Fitting a minibinder to a DUF427 protein

How can a small helical protein grip a surface where aromatic rings lie among charged groups? The target, a DUF427 domain-containing protein from Euryhalocaulis, offers strands and loops bearing tyrosines, histidines, a tryptophan, acids and bases. A binder must cover the rings while satisfying the polar groups it hides from water. All structures and binding changes here are computational predictions, not observations.

Target: MSKSAGDHPITIETEPRRVTVEAGGRTIIGANVVLVLKEAGYKPVFYFARDAAAMALLEKSDHVTHCPYKGDATHYHVRTPDGLIENAVWSYENPRDGVSEIKDHLAVYPSKLDMTEH

Starting binder, 92 residues: SEEHRAEAERILKEVLGFSSEQAQRFVDRLENFLEEALLSSFFTPENERDLMDKFIMVFNELYLEMSELGEDLAHDEFAEVAQEVFDLLIRR

Predicted starting complex, target first:
Amino acid sequence: MSKSAGDHPITIETEPRRVTVEAGGRTIIGANVVLVLKEAGYKPVFYFARDAAAMALLEKSDHVTHCPYKGDATHYHVRTPDGLIENAVWSYENPRDGVSEIKDHLAVYPSKLDMTEH
Amino acid sequence: SEEHRAEAERILKEVLGFSSEQAQRFVDRLENFLEEALLSSFFTPENERDLMDKFIMVFNELYLEMSELGEDLAHDEFAEVAQEVFDLLIRR
């Protein structure tokens, strides 16, 4: 599909994938099902339900990023024995209507955490 | 300011992989957009959010037009860069 000027297609699919996210010898996320969000021209992102995450290891950050297509992403630090990995997790807690499926799901920065698909 | 423009160009080169010429052209296009938008509208906190939304959309369109390697970053990582560049170019 060719890219159209001013077009920003987003698809979200539920997929049965075994994915773990680890940091500092700890499992942060362990999921058997993920949402796969694809935006044309950009790397796909896995979104994880919070019940797959060790939420006690997440500390809410003041950092917020804005996406005109998805809304505002809040961020979380990850607690490790060696300290915080800052702003390593994001979440659209009030997403725009077109992407309501990712509400309260978690995504991770792959440069900051160890994600493995099994 | 020249300092803020230079920093925006550095970010484009280091994070998005632009050449110096690409970064300069990109910032020129973004500054032209901002100049036109600011001349034609009120600058308020509400309008700033709307302006930032439009800036990020223009940034996205220009990036995809100029880049053949759109798979290096998730859009969320790209949006963070675009927001940082917006803050640099508008805050003087």

Each round makes replacements in the binder and compares the result with the incumbent, the best design so far.

1. Q: What is the predicted binding consequence of Tyr63Leu+Leu64Asn? A: Decline, and a large one. In the starting binder, both helix 3 residues rest against target Tyr42; the variant has no reliable placement. Removing a ring and making its neighbor polar probably spoils a nonpolar cover for that tyrosine, though the two effects cannot be separated.

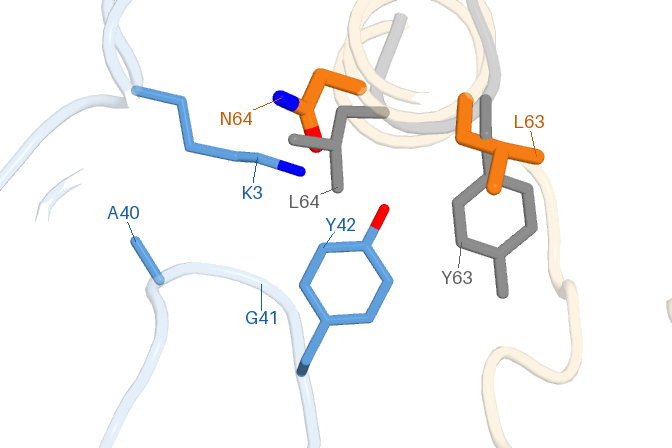
Tyr63Leu+Leu64Asn overlaid on the earlier pose near target Gly41 and Tyr42, with old side chains gray, new ones orange and target residues blue. Only one of the repeated predictions is pictured each time, with dashes for its possible hydrogen bonds; the text goes by what most predictions agree on, which may be fewer bonds.

2. Q: True or false: Ala79Val is predicted to weaken binding. A: False; predicted binding is much stronger. On helix 4, alanine only grazes target His66, whereas valine settles against target Cys67, plausibly filling a small gap. Binder Glu80 also gains contacts with target His63, His75 and Tyr109, while binder Asp53 loses target His66 and binder Asp76 packs less against target Tyr92. This variant becomes the incumbent.

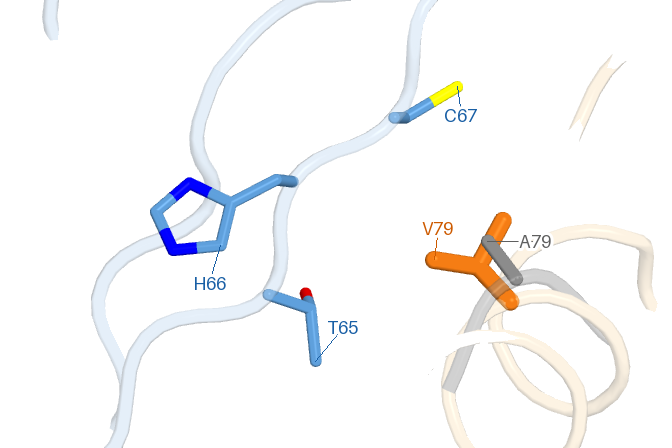
Ala79Val beside target Thr65, His66 and Cys67.

3. Q: How does Asp50Ser+His75Glu affect the computed favorability of binding? A: It falls sharply. Binder Asp50, on helix 3, has no lasting target contact, but binder His75, on helix 4, nestles among target His8, Glu39, Tyr42 and Tyr69. The variant cannot be placed with confidence. Swapping that ring for an acid beside target Glu39 is the likelier cause, although it is not tested alone.

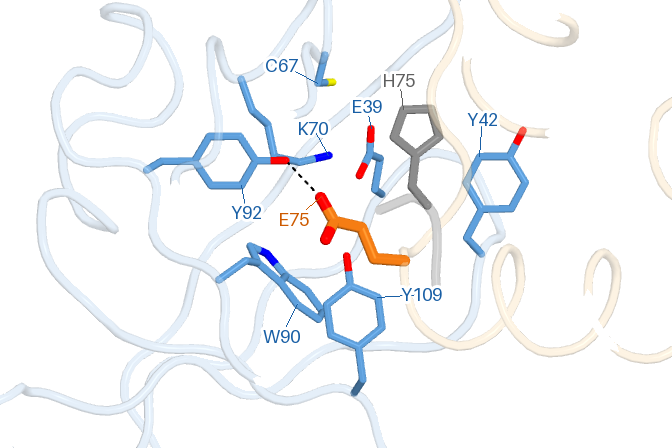
His75Glu with target Glu39, Tyr42 and Lys70.

4. Q: If we introduce Leu73His, should we expect improvement? A: No, expect a steep decline. This binder loop residue forms a backbone hydrogen bond with target Lys43, and the variant yields no dependable complex. Histidine has the same backbone groups, so the contact does not explain the loss. Perhaps leucine helps hold the loop in shape.

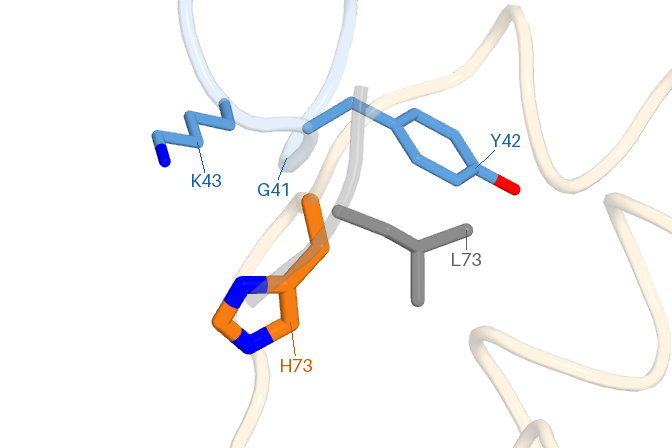
Leu73His overlaid on the earlier pose near target Gly41, Tyr42 and Lys43.

5. Q: Does Met57Ile improve predicted recognition of the target? A: No, it is essentially unaffected. Both side chains reach from helix 3 to target Pro68 and Tyr69, suggesting that this patch accepts either a flexible or a branched hydrophobic partner. The incumbent keeps methionine.

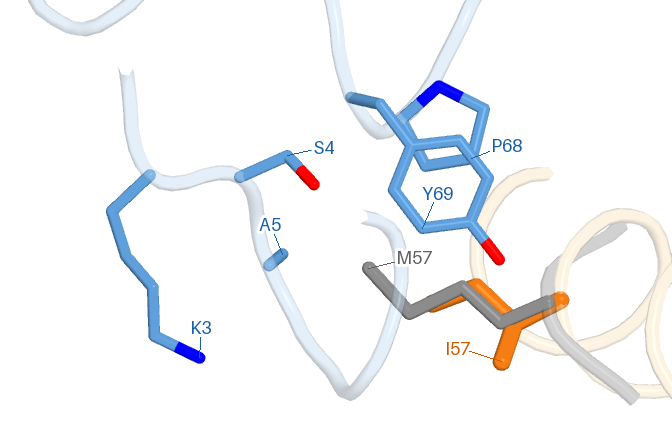
Met57Ile beside target Pro68 and Tyr69.

6. Q: Is modelled binding tighter, looser or the same with Phe59Ala? A: Tighter. Neither residue at this helix 3 position touches the target consistently, so contacts do not account for the gain. Removing the ring might let the binder's helices settle differently. Ala59 is carried forward.

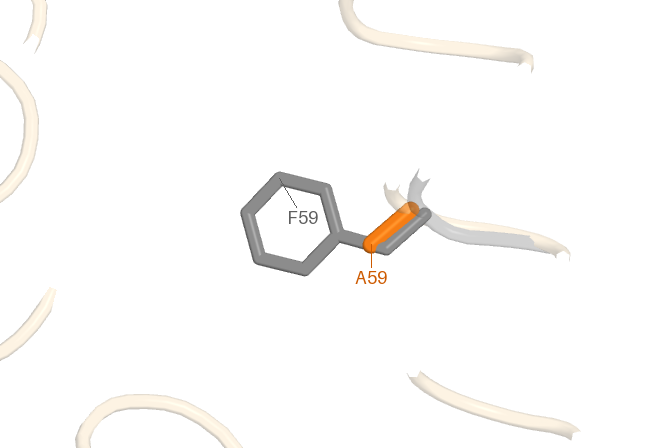
Phe59Ala, with no target residue near enough to draw.

7. Q: What verdict describes the predicted effect of Gly70Ala+Asp76Gln on binding? A: Improvement. In the binder loop, Gly70 only skims the target, while alanine lies against target Tyr42 and bonds backbone to backbone with target Lys43. On helix 4, Asp76 forms a salt bridge with target Lys70 but sits close to the like charge of target Glu39. Glutamine gives up that bridge and a hydrogen bond to target Trp90, yet hydrogen-bonds to target Thr65, Tyr92 and Tyr109 and lies against the Trp90 and Tyr109 rings. A neutral amide may suit these mixed charges better, but neither replacement can claim the gain alone. Both enter the incumbent.

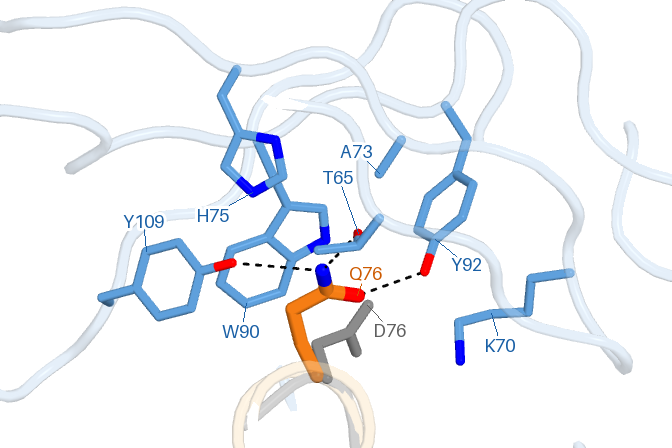
Asp76Gln among target Thr65, Lys70, Trp90, Tyr92 and Tyr109.

8. Q: True or false: Asn60Glu+Leu73Val makes a weaker binder in the model. A: True, much weaker. Binder Asn60, on helix 3, hydrogen-bonds to target His8, Tyr42 and Tyr69, while binder Leu73 holds the backbone of target Lys43. In the variant the binder shifts, and neither new residue keeps a stable contact. Binder Met52 and Ala70 lose their grip too, so the disturbance spreads beyond the replaced positions.

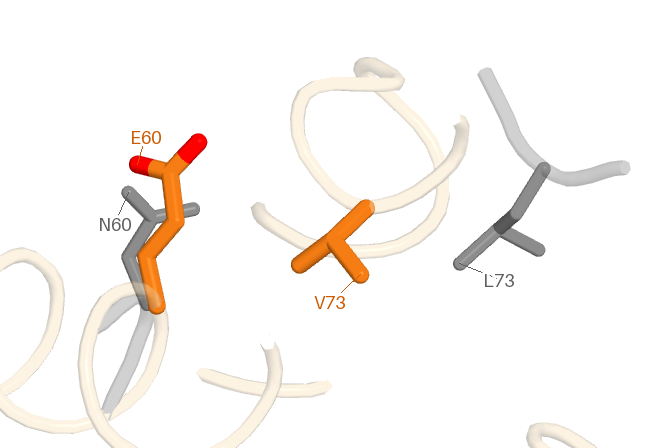
Asn60Glu+Leu73Val with the old binder overlaid on the new pose and no target residue near enough to draw.

9. Q: What does Asn60Glu alone do to the predicted favorability of binding? A: It goes down. Glutamate keeps hydrogen bonds to the same target residues but no longer rests on target Tyr69, and binder Ala70 loses its contacts with target Tyr42 and Lys43. A longer, charged side chain seems to fit these rings less well. The milder loss suggests that Leu73Val adds to the damage in round 8.

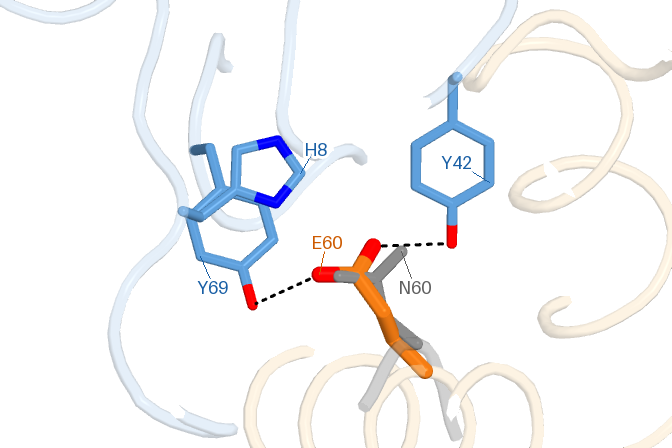
Asn60Glu with target His8, Tyr42 and Tyr69.

10. Q: Should we expect a better binder from Gln76Lys? A: No, expect a far poorer one. Glutamine's hydrogen bonds to target Thr65, Tyr92 and Tyr109 give way to a complex too uncertain to interpret. Lysine cannot accept hydrogen bonds through its side chain and would bring positive charge near target Lys70; either could be responsible.

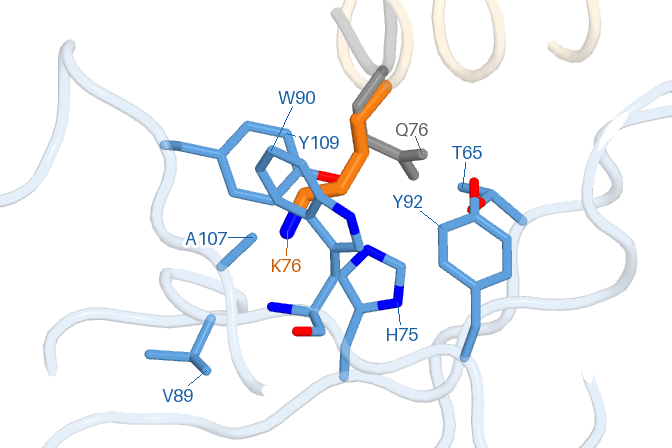
Gln76Lys overlaid on the earlier pose near target Thr65, Trp90, Tyr92 and Tyr109.

11. Q: Does Leu73Glu+Ala74Ile confer better recognition in the prediction? A: No, recognition worsens greatly. In the incumbent's loop, Leu73 bonds to the backbone of target Lys43, and Ala74 brushes target Tyr42, Lys43 and Val45. No trustworthy arrangement emerges for the variant. Earlier rounds cast suspicion on losing the leucine, but this pair alone cannot settle the matter.

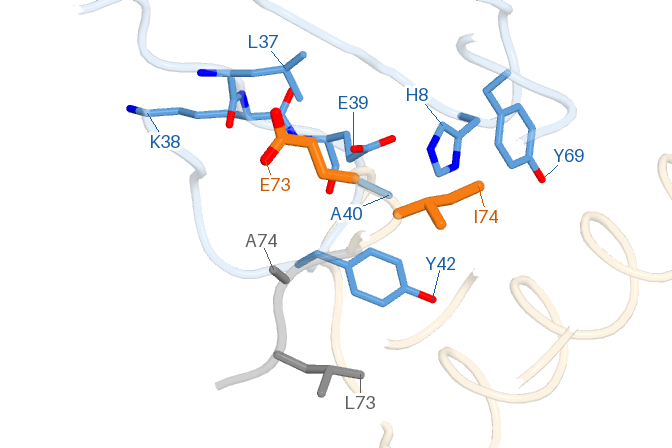
Leu73Glu+Ala74Ile overlaid on the earlier pose near target Glu39, Ala40 and Tyr42.

12. Q: What is the predicted verdict on Asp72Leu+Glu80Asn: tighter, looser or the same? A: About the same. Binder loop position 72 hardly reaches target Lys43 with either side chain. On helix 4, Glu80 hydrogen-bonds to target His63, His75 and Tyr109 and leans on target Thr65; the shorter asparagine keeps only the bonds to His63 and Tyr109. Binder Ala70 also loses its backbone bond. Negative charge at position 80 appears dispensable, unless Leu72 compensates. Neither replacement is kept.

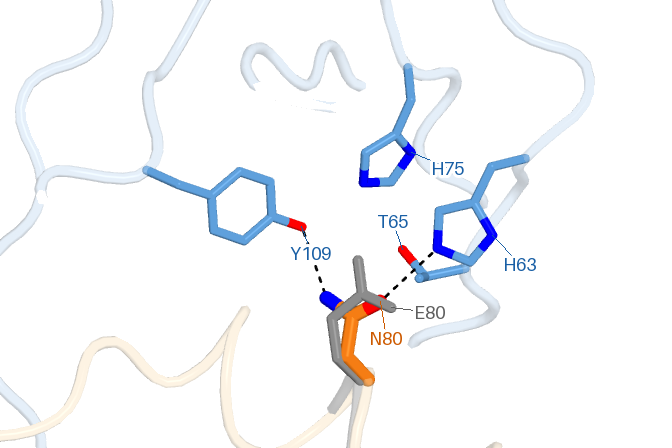
Glu80Asn with target His63, Thr65, His75 and Tyr109.

13. Q: What is the computed binding consequence of Glu80Arg? A: Decline, a severe one. The model finds no convincing way to seat the variant. Glutamate and asparagine can both accept hydrogen bonds from target His63 and Tyr109, whereas arginine's long, positive side chain is a donor and may also crowd the site.

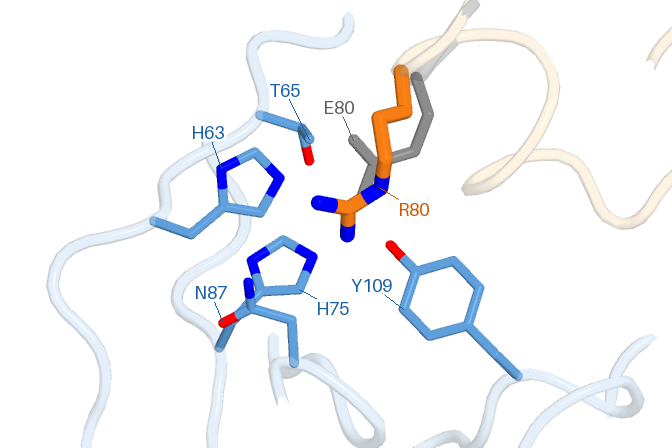
Glu80Arg overlaid on the earlier pose near target His63, His75 and Tyr109.

14. Q: True or false: Tyr63Val+His75Tyr lowers predicted affinity. A: True, by a wide margin. Valine at binder position 63 scarcely reaches target Tyr42. Tyrosine at binder position 75 keeps histidine's neighbors and adds target Cys67, but lacks its hydrogen bonds to target Glu39 and Lys70. Among other changes, binder Val79 moves from target Cys67 to Thr65, and binder Glu77 leaves target Tyr109. The larger ring may displace the valine, though the lost Tyr63 contact could matter as much.

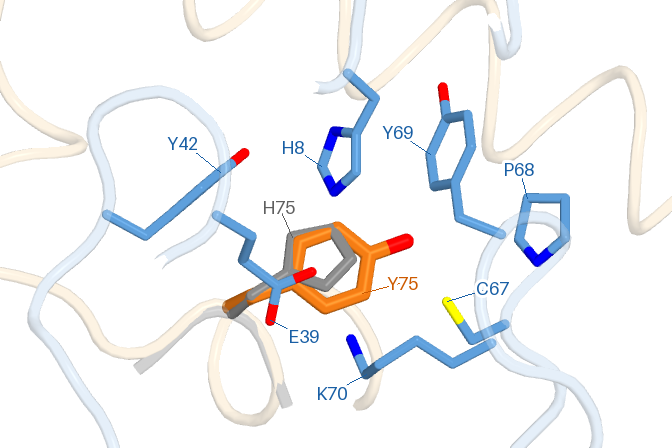
His75Tyr among target His8, Glu39, Tyr42, Cys67, Tyr69 and Lys70.

15. Q: How does the modelled favorability of binding respond to Leu64Glu+Glu77Ser? A: It drops steeply. Binder Leu64 covers target Tyr42, and binder Glu77, on helix 4, lies along target Tyr109 and Pro110. The variant's position is unresolved. As in round 1, a polar residue at 64 plausibly suits the ring poorly, but shortening residue 77 may contribute.

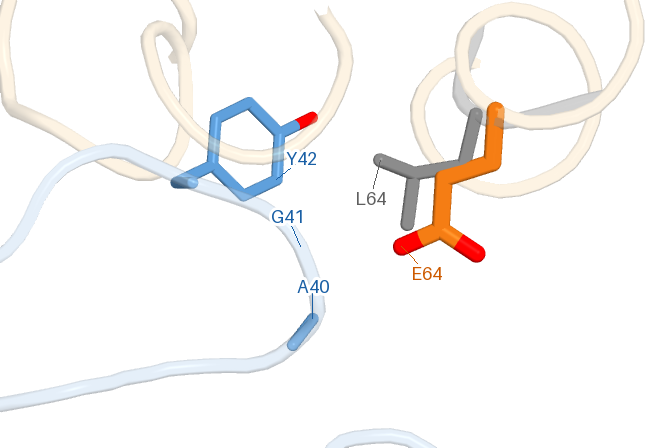
Leu64Glu overlaid on the earlier pose near target Ala40, Gly41 and Tyr42.

16. Q: If we introduce Ala74Ile alone, should we expect improvement? A: No, expect no meaningful change. Isoleucine extends from the loop to target Lys43, Val45, Trp90 and Pro110, and binder Leu73 gains contact with target Tyr42, but binder Ala70 loses its backbone bond. More contact brings no evident benefit, so Ala74 stays. This tolerance points to Leu73Glu as the main problem in round 11.

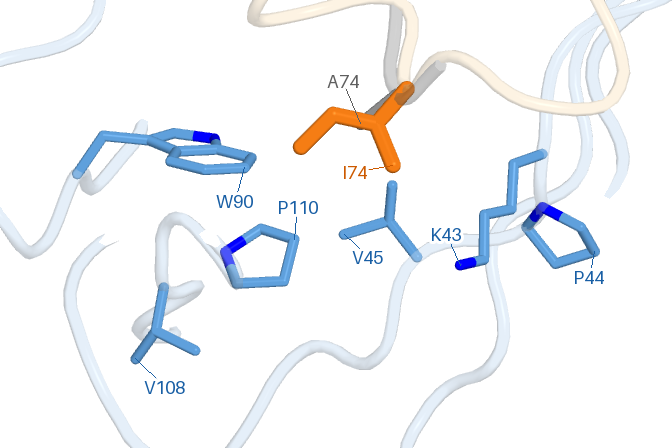
Ala74Ile beside target Lys43, Val45, Trp90 and Pro110.

17. Q: Does His75Arg improve computed recognition? A: No, it becomes much worse. Binder His75 fits among the target's rings and hydrogen-bonds to target Glu39 and Lys70; with arginine, no credible complex is found. A compact ring able to both donate and accept hydrogen bonds seems to suit this spot in a way that glutamate, tyrosine and arginine do not.

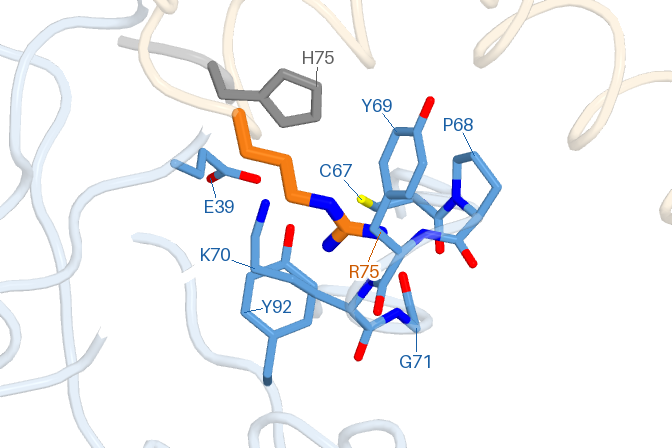
His75Arg overlaid on the earlier pose near target Glu39, Tyr69 and Lys70.

18. Q: On the present incumbent, does Met57Ile give tighter, looser or the same predicted binding? A: Much the same. Isoleucine again preserves the contacts with target Pro68 and Tyr69, so the intervening changes appear not to alter this tolerance. Methionine remains.

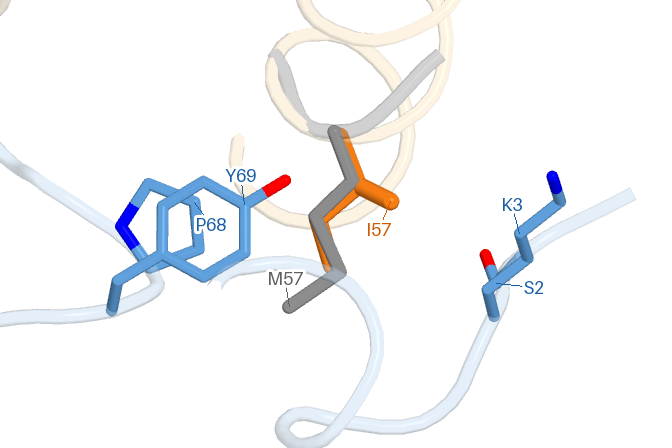
Met57Ile next to target Pro68 and Tyr69.

19. Q: Which word sums up the predicted binding effect of Phe78Tyr+Val79Met? A: Decline, and it is large. These helix 4 positions still touch target Tyr42 and Cys67, respectively. However, binder Asn60 loses its hydrogen bond to target Tyr69, binder His75 slips off that ring, and binder Ala70 loses its backbone bond. Extra bulk may push neighboring residues out of place, though which replacement is responsible is unclear.

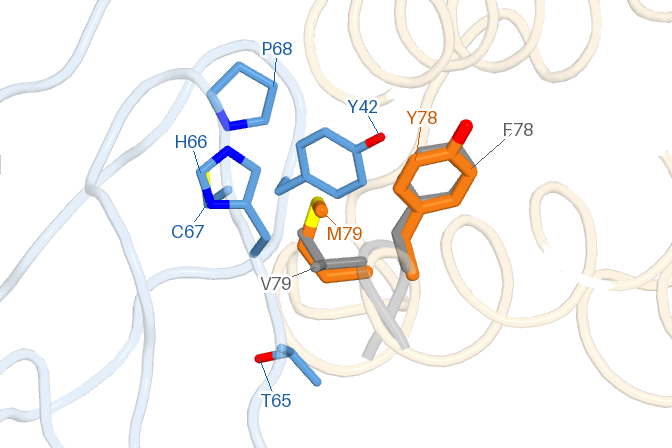
Phe78Tyr+Val79Met near target Tyr42, His66 and Cys67.

The best design is the incumbent from round 7, carrying Phe59Ala+Gly70Ala+Asp76Gln+Ala79Val. It is predicted to bind far better than the start, with a confidently modelled interface.

Final binder: SEEHRAEAERILKEVLGFSSEQAQRFVDRLENFLEEALLSSFFTPENERDLMDKFIMVANELYLEMSELAEDLAHQEFVEVAQEVFDLLIRR

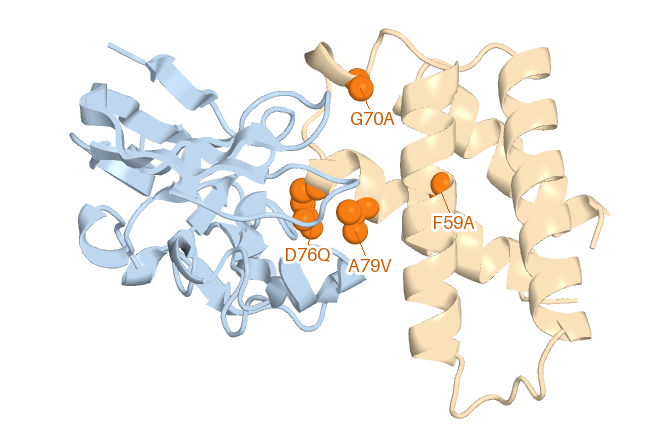
The final complex, with the target pale blue, the binder pale orange and side chains that differ from the start shown as orange spheres.

What does this target want? Around target Tyr42, the predictions favor a largely nonpolar cover from binder Tyr63, Leu64, Ala70 and Phe78, with neutral Asn60 supplying hydrogen bonds, although several of these positions are tested only in pairs. They favor histidine at binder position 75, between target Glu39 and Lys70, and a modest hydrophobic side chain, valine, at 79 against target Cys67. Binder position 76 does best as glutamine, introduced together with Ala70, and position 80 appears to need a hydrogen-bond acceptor such as glutamate or asparagine.

Away from that core, the predictions favor leucine at binder position 73 and alanine at 59, for reasons the contacts leave open, and they allow isoleucine at 57 or 74. They argue against long positive side chains at 75, 76 or 80, glutamate at 60, polar residues at 64, and enlarging 78 and 79 together.